# Substitutions in a minibinder against a JAB1/MPN/MOV34 protein

The target was a bacterial JAB1/MPN/MOV34 metalloenzyme domain-containing protein.

Target sequence: MMRVPGQIRDAVLAHAAFCAPEEACGLLAGDDEGNLKMVYCLTNVQHSRVAYTVDPEEHFRALRHAEANGWKLVGAFHSHPHSEAYPSATDRRLAAEPDWIYLIASLVGPDSLRLRGYFLRSGTVVEEPLEIGD

Starting binder sequence: MMTFEERKREIAEEVRKVVPNVEIEASPRYVGENGNVDVVHVTVKVTFPDEPSDDEKKDSKRKLDEVQFIFNADPDLHVLISLRLPESAQR

Predicted complex (target, then binder):
């Protein structure tokens, strides 16, 4: 069970809507206890409806921001503007951080399925249930 | 340190100098667990009120990229500017 603060969930979904029809992407920071503290809504340099790459300079700035606050990067998010919140074959192949939570925001379907989380380890998809908090 | 509203006003002023008659919306890029925002990281949406010509669109994008570059020369500021067509032209 991963707790996602409601403000972070809302920011992820808002950024996904802002970037549509292109995939949105960003990074998540957390503390040493595993609590999400910040979301970084970033630029997809691919400008693609089906793929994403976080801008490398924005990635570095987000990392430094997290470290300056005593946090570390603990995950990433991206959006599926026209499909369900489930990792594609490309998402599974390109996931480089087995210990990261990967959030996927879908702009379609029921609200309860709009944001889902996964661990992506050696091509294996393991869904991590999300608890949206206040 | 400038507030988000002061940052928004500053960016909007520079955008309007190069692309007049646009709608400008801004939102923070960094959002904390309690809704606190980082006022130095901003996304700016610039929308034409009417569909521009191809030449006007290309010229406006070039100018906006320059504005974004100038703001991003400040190491404490990170601005993303996106140019959008009006809703009727996006179909």
């Amino acid at each position: 069970m991963m707790r996602v603060p409601g403000q972070i969930r809302d920011a992820v979904l808002a950024h996904a809507a802002f970037c549509a029809p292109e995939e949105a992407c960003g990074l998540l920071a957390g503390d040493d206890e595993g609590n999400l503290k910040m979301v970084y809504c970033l630029t997809n340099v691919q400008h693609s409806r089906v793929a994403y790459t976080v801008d490398p300079e924005e990635h570095f700035r987000a990392l430094r921001h997290a470290e300056a606050n005593g946090w570390k990067l603990v995950g990433a998010f991206h959006s599926h503007p026209h499909s369900e919140a489930y990792p594609s074959a490309t998402d599974r192949r390109l996931a480089a951080e087995p210990d990261w939570i990967y959030l996927i925001a879908s702009l379609v379907g029921p609200d309860s399925l709009r944001l889902r989380g996964y661990f992506l380890r050696s091509g294996t998809v393991v869904e991590e249930p999300l608890e949206i908090g206040d | 340190m400038m507030t988000f509203e002061e940052r928004k006003r500053e960016i909007a002023e520079e955008v309007r100098k190069v692309v007049p008659n646009v709608e400008i919306e801004a939102s923070p890029r960094y959002v904390g667990e309690n809704g606190n925002v980082d006022v130095v990281h901003v996304t700016v949406k610039v929308t034409f009120p009417d569909e521009p010509s191809d030449d006007e669109k290309k010229d406006s994008k070039r100018k906006l990229d320059e504005v974004q570059f100038i703001f991003n020369a400040d190491p404490d500021l990170h601005v993303l500017i996106s140019l959008r067509l009006p809703e009727s032209a996006q179909r």

All structures and binding effects described here were computed, not measured.

## Alanine in place of Arg84

Arg84, on the binder's fourth strand, hydrogen-bonded to the backbone of target Phe18 and Ala20. Alanine was predicted to be tolerated, with no real gain, so the starting design remained the parent sequence. Ala84 made no lasting contact with the target, which suggests that the arginine's hydrogen bonds had added little on balance.

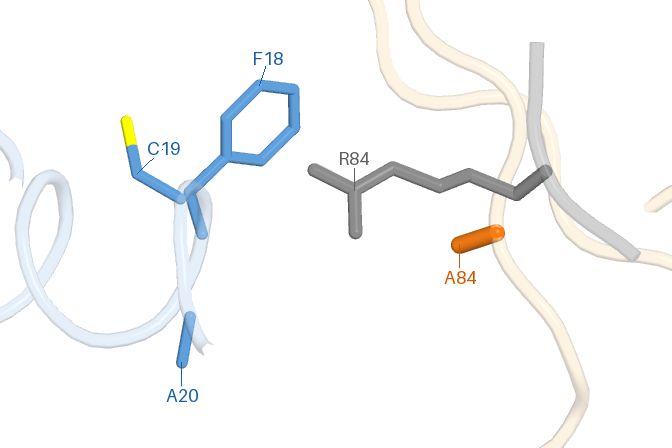
Alanine (orange) in place of binder Arg84 (gray), with target Phe18, Cys19 and Ala20 in blue. Only one of the repeated predictions is pictured each time, with dashes for its possible hydrogen bonds; a bond that most other predictions lack is treated as absent in the text.

## Valine in place of Leu80

Binder Leu80, on the same strand, had no consistent contact with the target. With valine there, computed binding went up, and this variant became the parent sequence. Val80 only grazed target Thr43 and Glu58, so the benefit may have come from the preference of β-branched residues for strands.

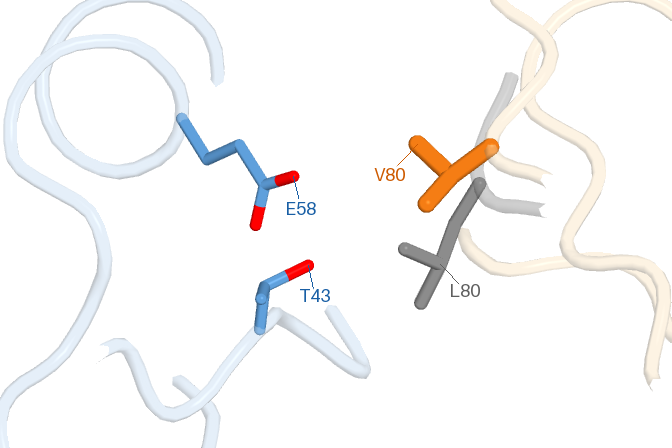
Valine in place of binder Leu80, beside target Thr43 and Glu58.

## Leucine in place of Val31

On the binder's second strand, Val31 rested against target Ala11 and paired its backbone with target Val39. The leucine variant was far less likely to bind, by the model, and was dropped. No reliable bound arrangement emerged. Possibly the longer side chain could not fit against Ala11 while the backbones stayed paired.

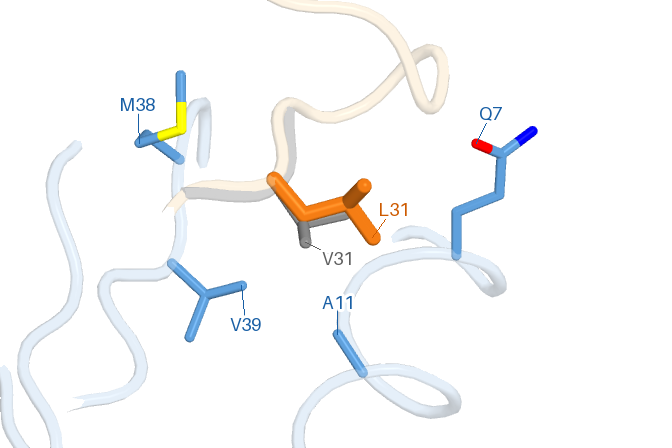
Leucine in place of binder Val31, with target Gln7, Ala11, Met38 and Val39.

## Serine in place of Thr43

The binder's own Thr43, on its third strand, lay against target Phe18. Serine outperformed it in silico by a wide margin and was carried forward. Ser43 kept the Phe18 contact, and binder Arg29 gained packing against target Leu42. Removing a methyl group may have let the binder's sheet settle more closely onto the target.

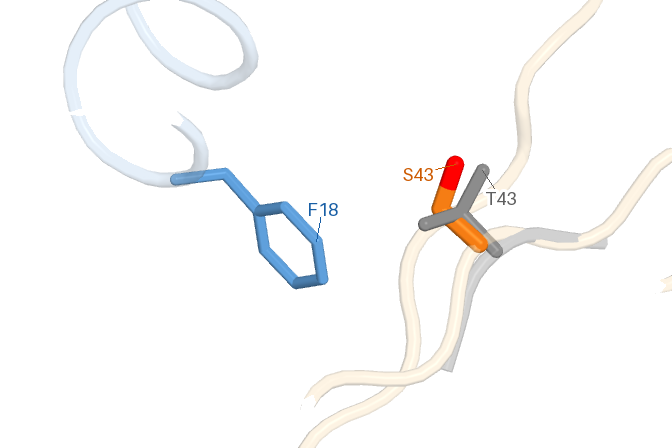
Serine in place of binder Thr43, next to target Phe18.

## Phenylalanine in place of Tyr30

Tyr30, on the binder's second strand, sat against target Tyr40 and His65. Computed binding went down with phenylalanine, so tyrosine stayed. Phe30 touched the same partners, and binder His78 gained a hydrogen bond to target Glu58. The tyrosine hydroxyl apparently mattered, although the contacts did not show why.

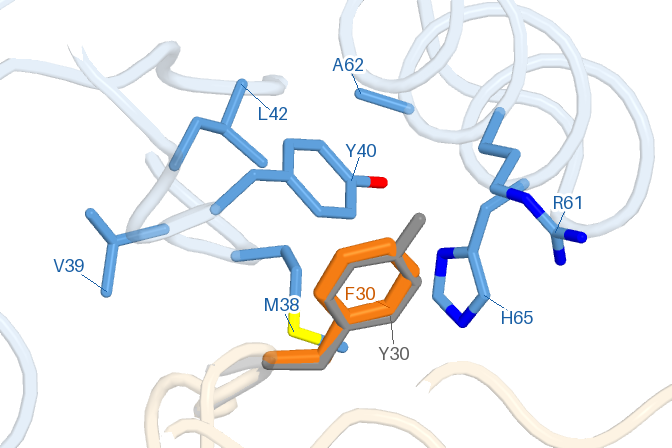
Phenylalanine in place of binder Tyr30, among target residues including Tyr40 and His65.

## Threonine in place of Val80

Binder Val80 was in marginal contact with target Thr43 and Glu58. Threonine, similar in shape but polar, was inferior by the score and was not kept. The same light contacts persisted. Since threonine is also β-branched, branching alone cannot explain valine's advantage; the position seemed to favor a side chain both compact and nonpolar.

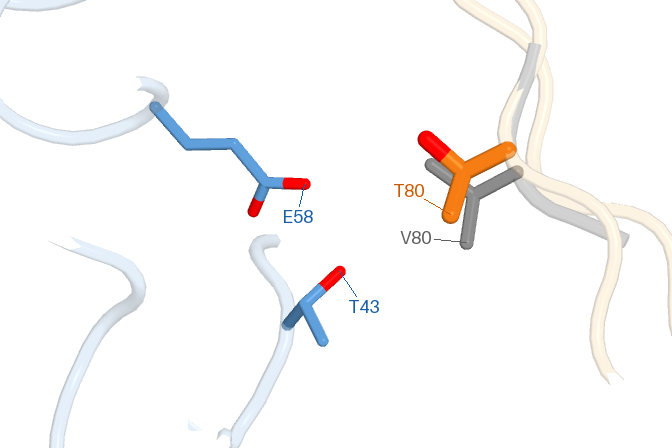
Threonine in place of binder Val80, with target Thr43 and Glu58.

## Threonine in place of Tyr30

This substitution removed the binder ring that lay against target Tyr40 and His65. It was predicted to be severely damaging and was discarded. Thr30 touched target Met38 and Tyr40 but no longer His65, probably because it was too short to cover the surface that tyrosine had spanned.

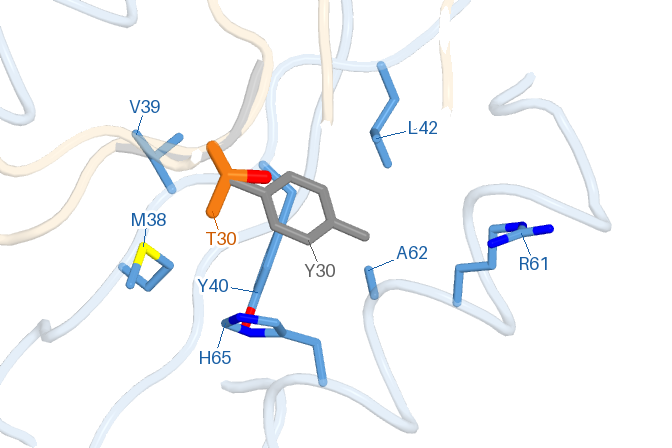
Threonine in place of binder Tyr30, with target Met38, Tyr40, His65 and their neighbors.

## Glutamate in place of Tyr30

Glutamate put a flexible, charged side chain where binder Tyr30 had met target Tyr40 and His65. The variant underperformed in silico, leaving the parent sequence unchanged.

Glu30 contacted target Met38 and Tyr40, and the binder shifted. Its Arg29 lost the packing with target Leu42, the hydrogen bond to Thr43 and the salt bridge to Glu58. Binder Phe4 and Glu25 settled against target Ala14 and Phe18, respectively, while binder Glu5 approached the like-charged target Asp10. The tyrosine may therefore have helped orient the whole binder.

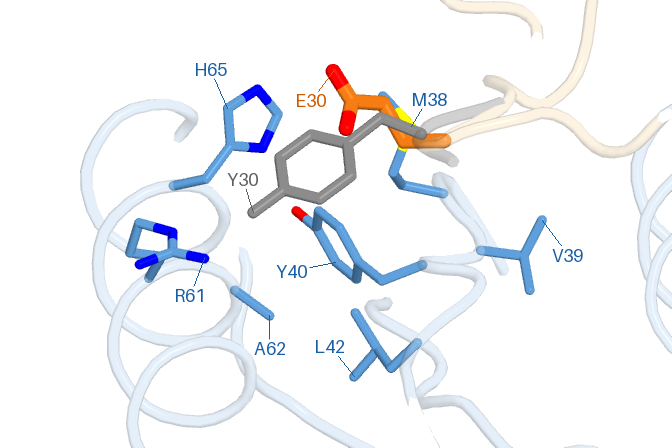
Glutamate in place of binder Tyr30, near target Met38, Tyr40 and His65.

## Tyrosine in place of Ser43

Binder Ser43 touched target Phe18, and tyrosine brought a second aromatic ring to that spot. The model rated this variant less likely to bind, so serine was retained.

Tyr43 still met Phe18, now joined by binder Glu25. Binder Arg29 gained a hydrogen bond to the backbone of target Cys41 and packing against Glu58 but left Leu42, and binder His78 lost target Arg61. Both threonine and tyrosine trailed serine, which suggests limited room beside Phe18, although the penalty did not simply follow size.

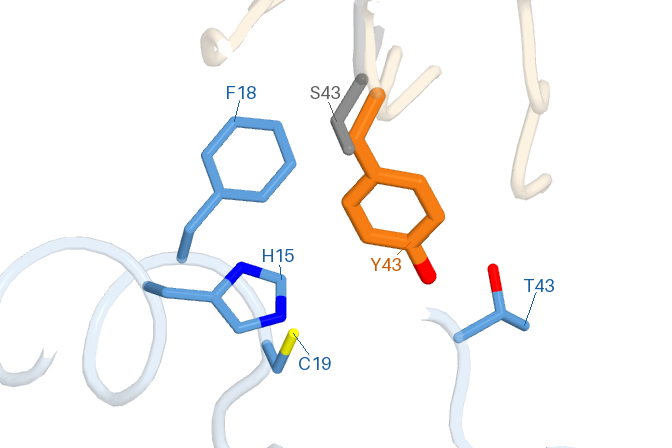
Tyrosine in place of binder Ser43, with target His15, Phe18, Cys19 and Thr43.

## Histidine in place of Gly35

Gly35, in a binder loop, only brushed target Gln7. Computed binding stayed about level with histidine, which was not adopted. His35 touched Gln7 just as lightly, though binder Val31 now leaned on that residue too. The position probably lay too near the rim for the added ring to matter.

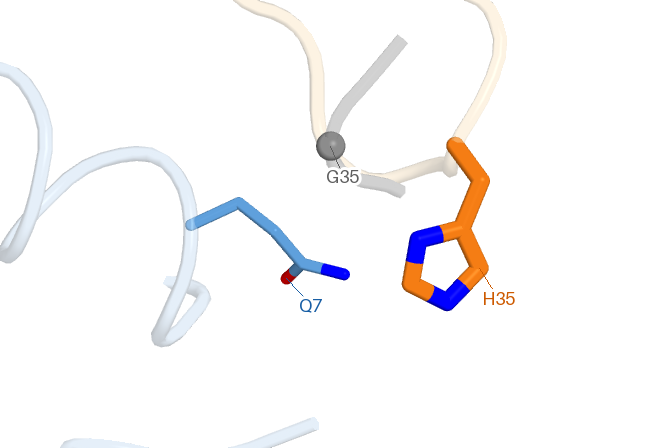
Histidine in place of binder Gly35, beside target Gln7.

## Valine in place of Glu33

Binder Glu33, also in a loop, lay against target Pro5 and Lys37, holding the lysine through backbone hydrogen bonding and a salt bridge. Valine was about equal by the score, and glutamate stayed.

Val33 lost the salt bridge but kept the other interactions, adding contact with target Ile8 and a hydrogen bond from its backbone to target Gln7. These gains plausibly made up for the missing charge.

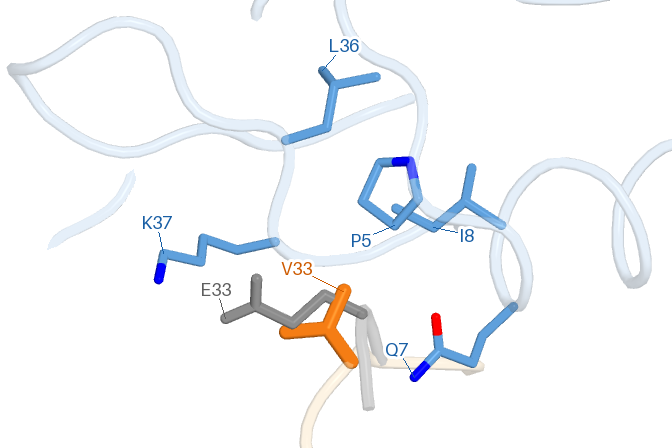
Valine in place of binder Glu33, with target Pro5, Gln7, Ile8 and Lys37.

## Isoleucine in place of Arg29

Arg29, just before the binder's second strand, paired its backbone with target Cys41. It also touched target Leu42, hydrogen-bonded to target Thr43 and formed a salt bridge with target Glu58. Isoleucine was predicted to be damaging and was set aside.

Ile29 kept only the backbone pairing, while binder Ser43 and His78 lost their packing against target Phe18 and Arg61, respectively. Binder Arg84 gained a hydrogen bond to the target's Cys19 backbone and a salt bridge to its Glu22, apparently too little to replace the reach and charge of Arg29.

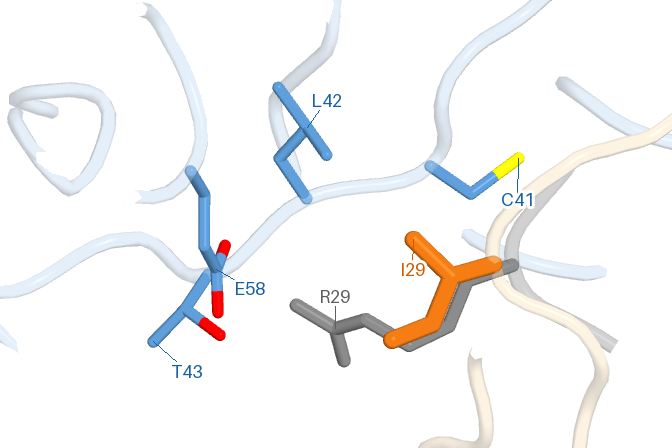
Isoleucine in place of binder Arg29, with target Cys41, Leu42, Thr43 and Glu58.

## Aspartate in place of Glu33

Aspartate shortened the acidic binder side chain that met target Pro5 and Lys37. In silico the variant roughly matched the parent sequence and did not replace it. Asp33 preserved the packing, backbone pairing and salt bridge, and binder Arg84 added a hydrogen bond to the backbone of target Cys19. The flexible lysine could presumably reach either acid.

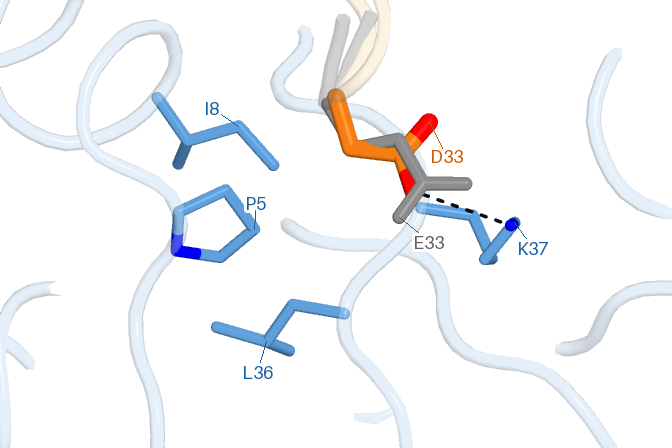
Aspartate in place of binder Glu33, with target Pro5, Ile8, Leu36 and Lys37.

## Arginine in place of Glu25

Glu25, on the binder's first strand, made only glancing contact with target Phe18. When arginine reversed its charge, computed binding went down sharply, and the substitution was rejected.

Arg25 lay against Phe18 and hydrogen-bonded to the backbone of target Ala17. Binder Thr3 and Phe4 met target Gln7 and Ala14, but binder Glu5 came close to the negative charge of target Asp10. Meanwhile binder Arg29 lost its Leu42 packing and Thr43 hydrogen bond on the target, and binder His78 left target Arg61. The new contacts seem to have come at the expense of more valuable ones.

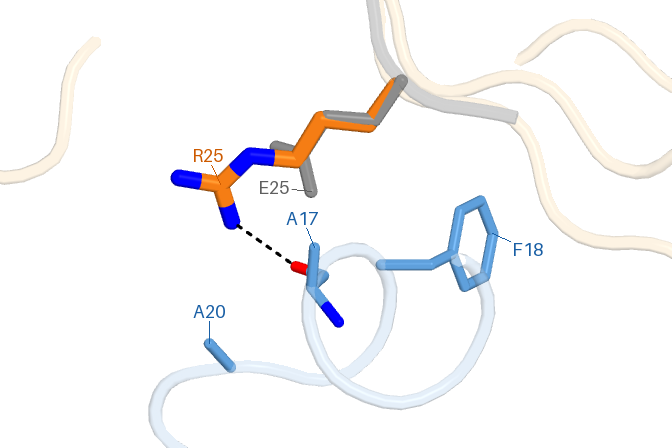
Arginine in place of binder Glu25, with the old binder overlaid on the new pose beside target Ala17, Phe18 and Ala20.

## Glutamine in place of Glu33

Glutamine neutralized the binder side chain that touched target Pro5 and formed a salt bridge with target Lys37. This variant was far inferior by the score and went no further.

Gln33 kept the packing and backbone pairing without the salt bridge. Binder Arg29 and Lys45 lost hydrogen bonds to target Thr43 and the Phe18 backbone, respectively, and binder His78 parted from target Arg61. Binder Glu25, Ser27 and Pro28 picked up target Phe18, His15 and Ala11, in that order. Charge loss alone cannot explain the result, since valine was tolerated. Perhaps glutamine gave up the salt bridge without valine's compensating contacts.

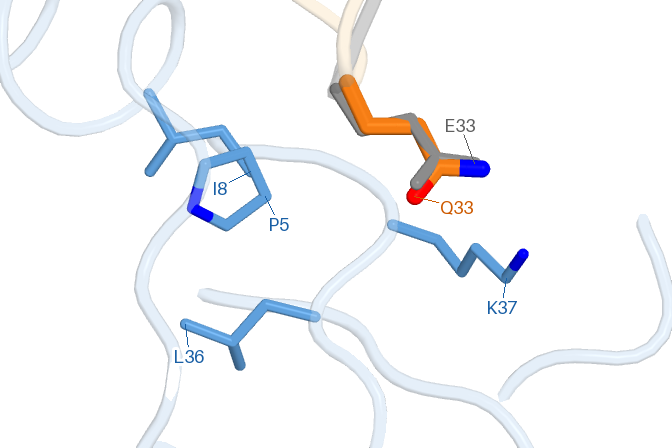
Glutamine in place of binder Glu33, beside target Pro5, Ile8, Leu36 and Lys37.

## Asparagine in place of Tyr30

Here a short amide replaced the binder ring facing target Tyr40 and His65. By the model, binding became much less likely, so tyrosine remained. The binder could not be placed on the target with confidence, leaving the loss of aromatic packing as a plausible but unconfirmed cause.

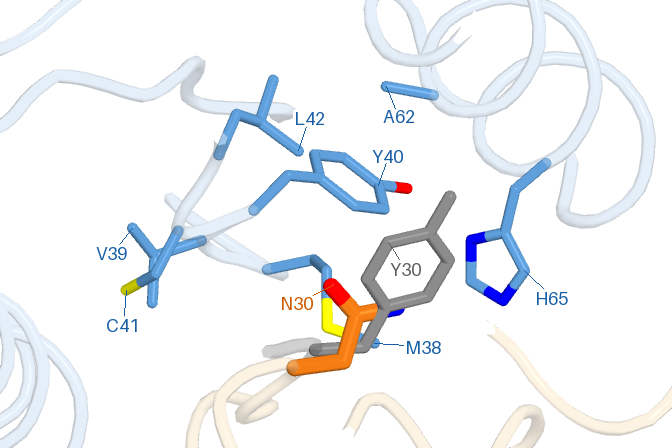
Asparagine in place of binder Tyr30, with target residues including Tyr40, Cys41 and His65.

## Glutamine in place of Tyr30

Glutamine offered a longer amide where binder Tyr30 contacted target Tyr40 and His65. It underperformed badly in silico and was not carried forward.

Gln30 reached only Tyr40. Binder Ser27 gained a hydrogen bond to target His15 and binder Val31 touched target Gln7, but binder Arg29 and His78 came away from target Leu42 and Arg61. A flexible amide was probably a poor stand-in for tyrosine's broad, flat surface.

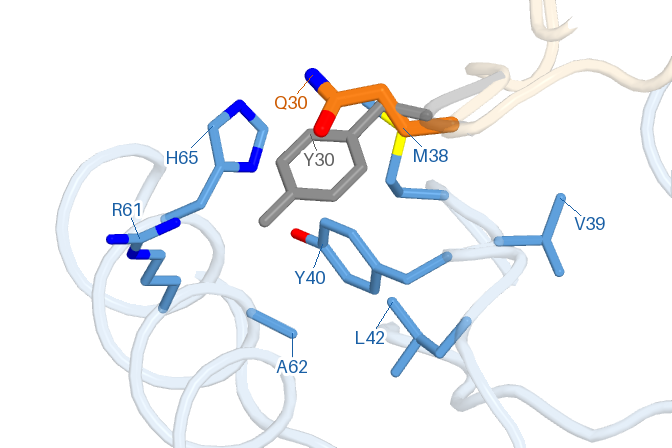
Glutamine in place of binder Tyr30, near target Tyr40, Leu42, Arg61 and His65.

## Aspartate in place of Gly32

Gly32, on the binder's second strand, skimmed target Gln7, Ile8, Lys37 and Met38. Aspartate was predicted to be advantageous and joined the parent sequence. Asp32 rested against Met38, with no salt bridge evident. The gain may reflect that added packing, or a strand made less flexible by the removal of glycine.

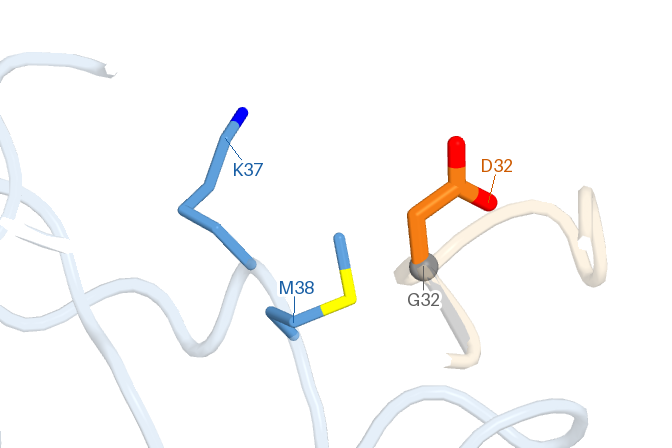
Aspartate in place of binder Gly32, with target Lys37 and Met38.

## What the predictions favor against this target

The best variant combined valine in place of Leu80, serine in place of Thr43 and aspartate in place of Gly32. It was far more likely to bind than the starting design, by the model, and its interface was predicted with confidence.

Final binder sequence: MMTFEERKREIAEEVRKVVPNVEIEASPRYVDENGNVDVVHVSVKVTFPDEPSDDEKKDSKRKLDEVQFIFNADPDLHVVISLRLPESAQR

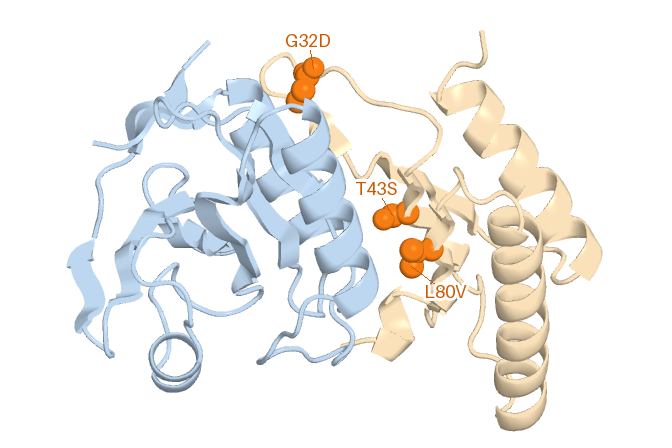
The final complex, with the target in pale blue, the binder in pale orange and the substituted Asp32, Ser43 and Val80 as orange spheres.

The predictions favored an interface built on binder residues 29 to 33, whose backbone paired with target Cys41, Val39 and Lys37. Arginine suited position 29, reaching target Leu42, Thr43 and Glu58. Tyrosine at 30, against target Tyr40 and His65, beat every replacement tried, even phenylalanine. Valine suited position 31 beside target Ala11, and aspartate was preferred to glycine at 32. Position 33 accepted either an acid that paired with target Lys37 or a valine that reached target Ile8.

Elsewhere on the binder, the model preferred a small serine at 43 against target Phe18 and a compact, nonpolar valine at 80. Positions 35 and 84 were indifferent to the one substitution tried at each.

The largest predicted penalties came from leucine at 31, from threonine, asparagine or glutamine at 30, from glutamine at 33 and from arginine at 25. Several disfavored variants gained contacts elsewhere while loosening those of binder Arg29 and His78, so the predictions favored preserving these interactions over adding new ones.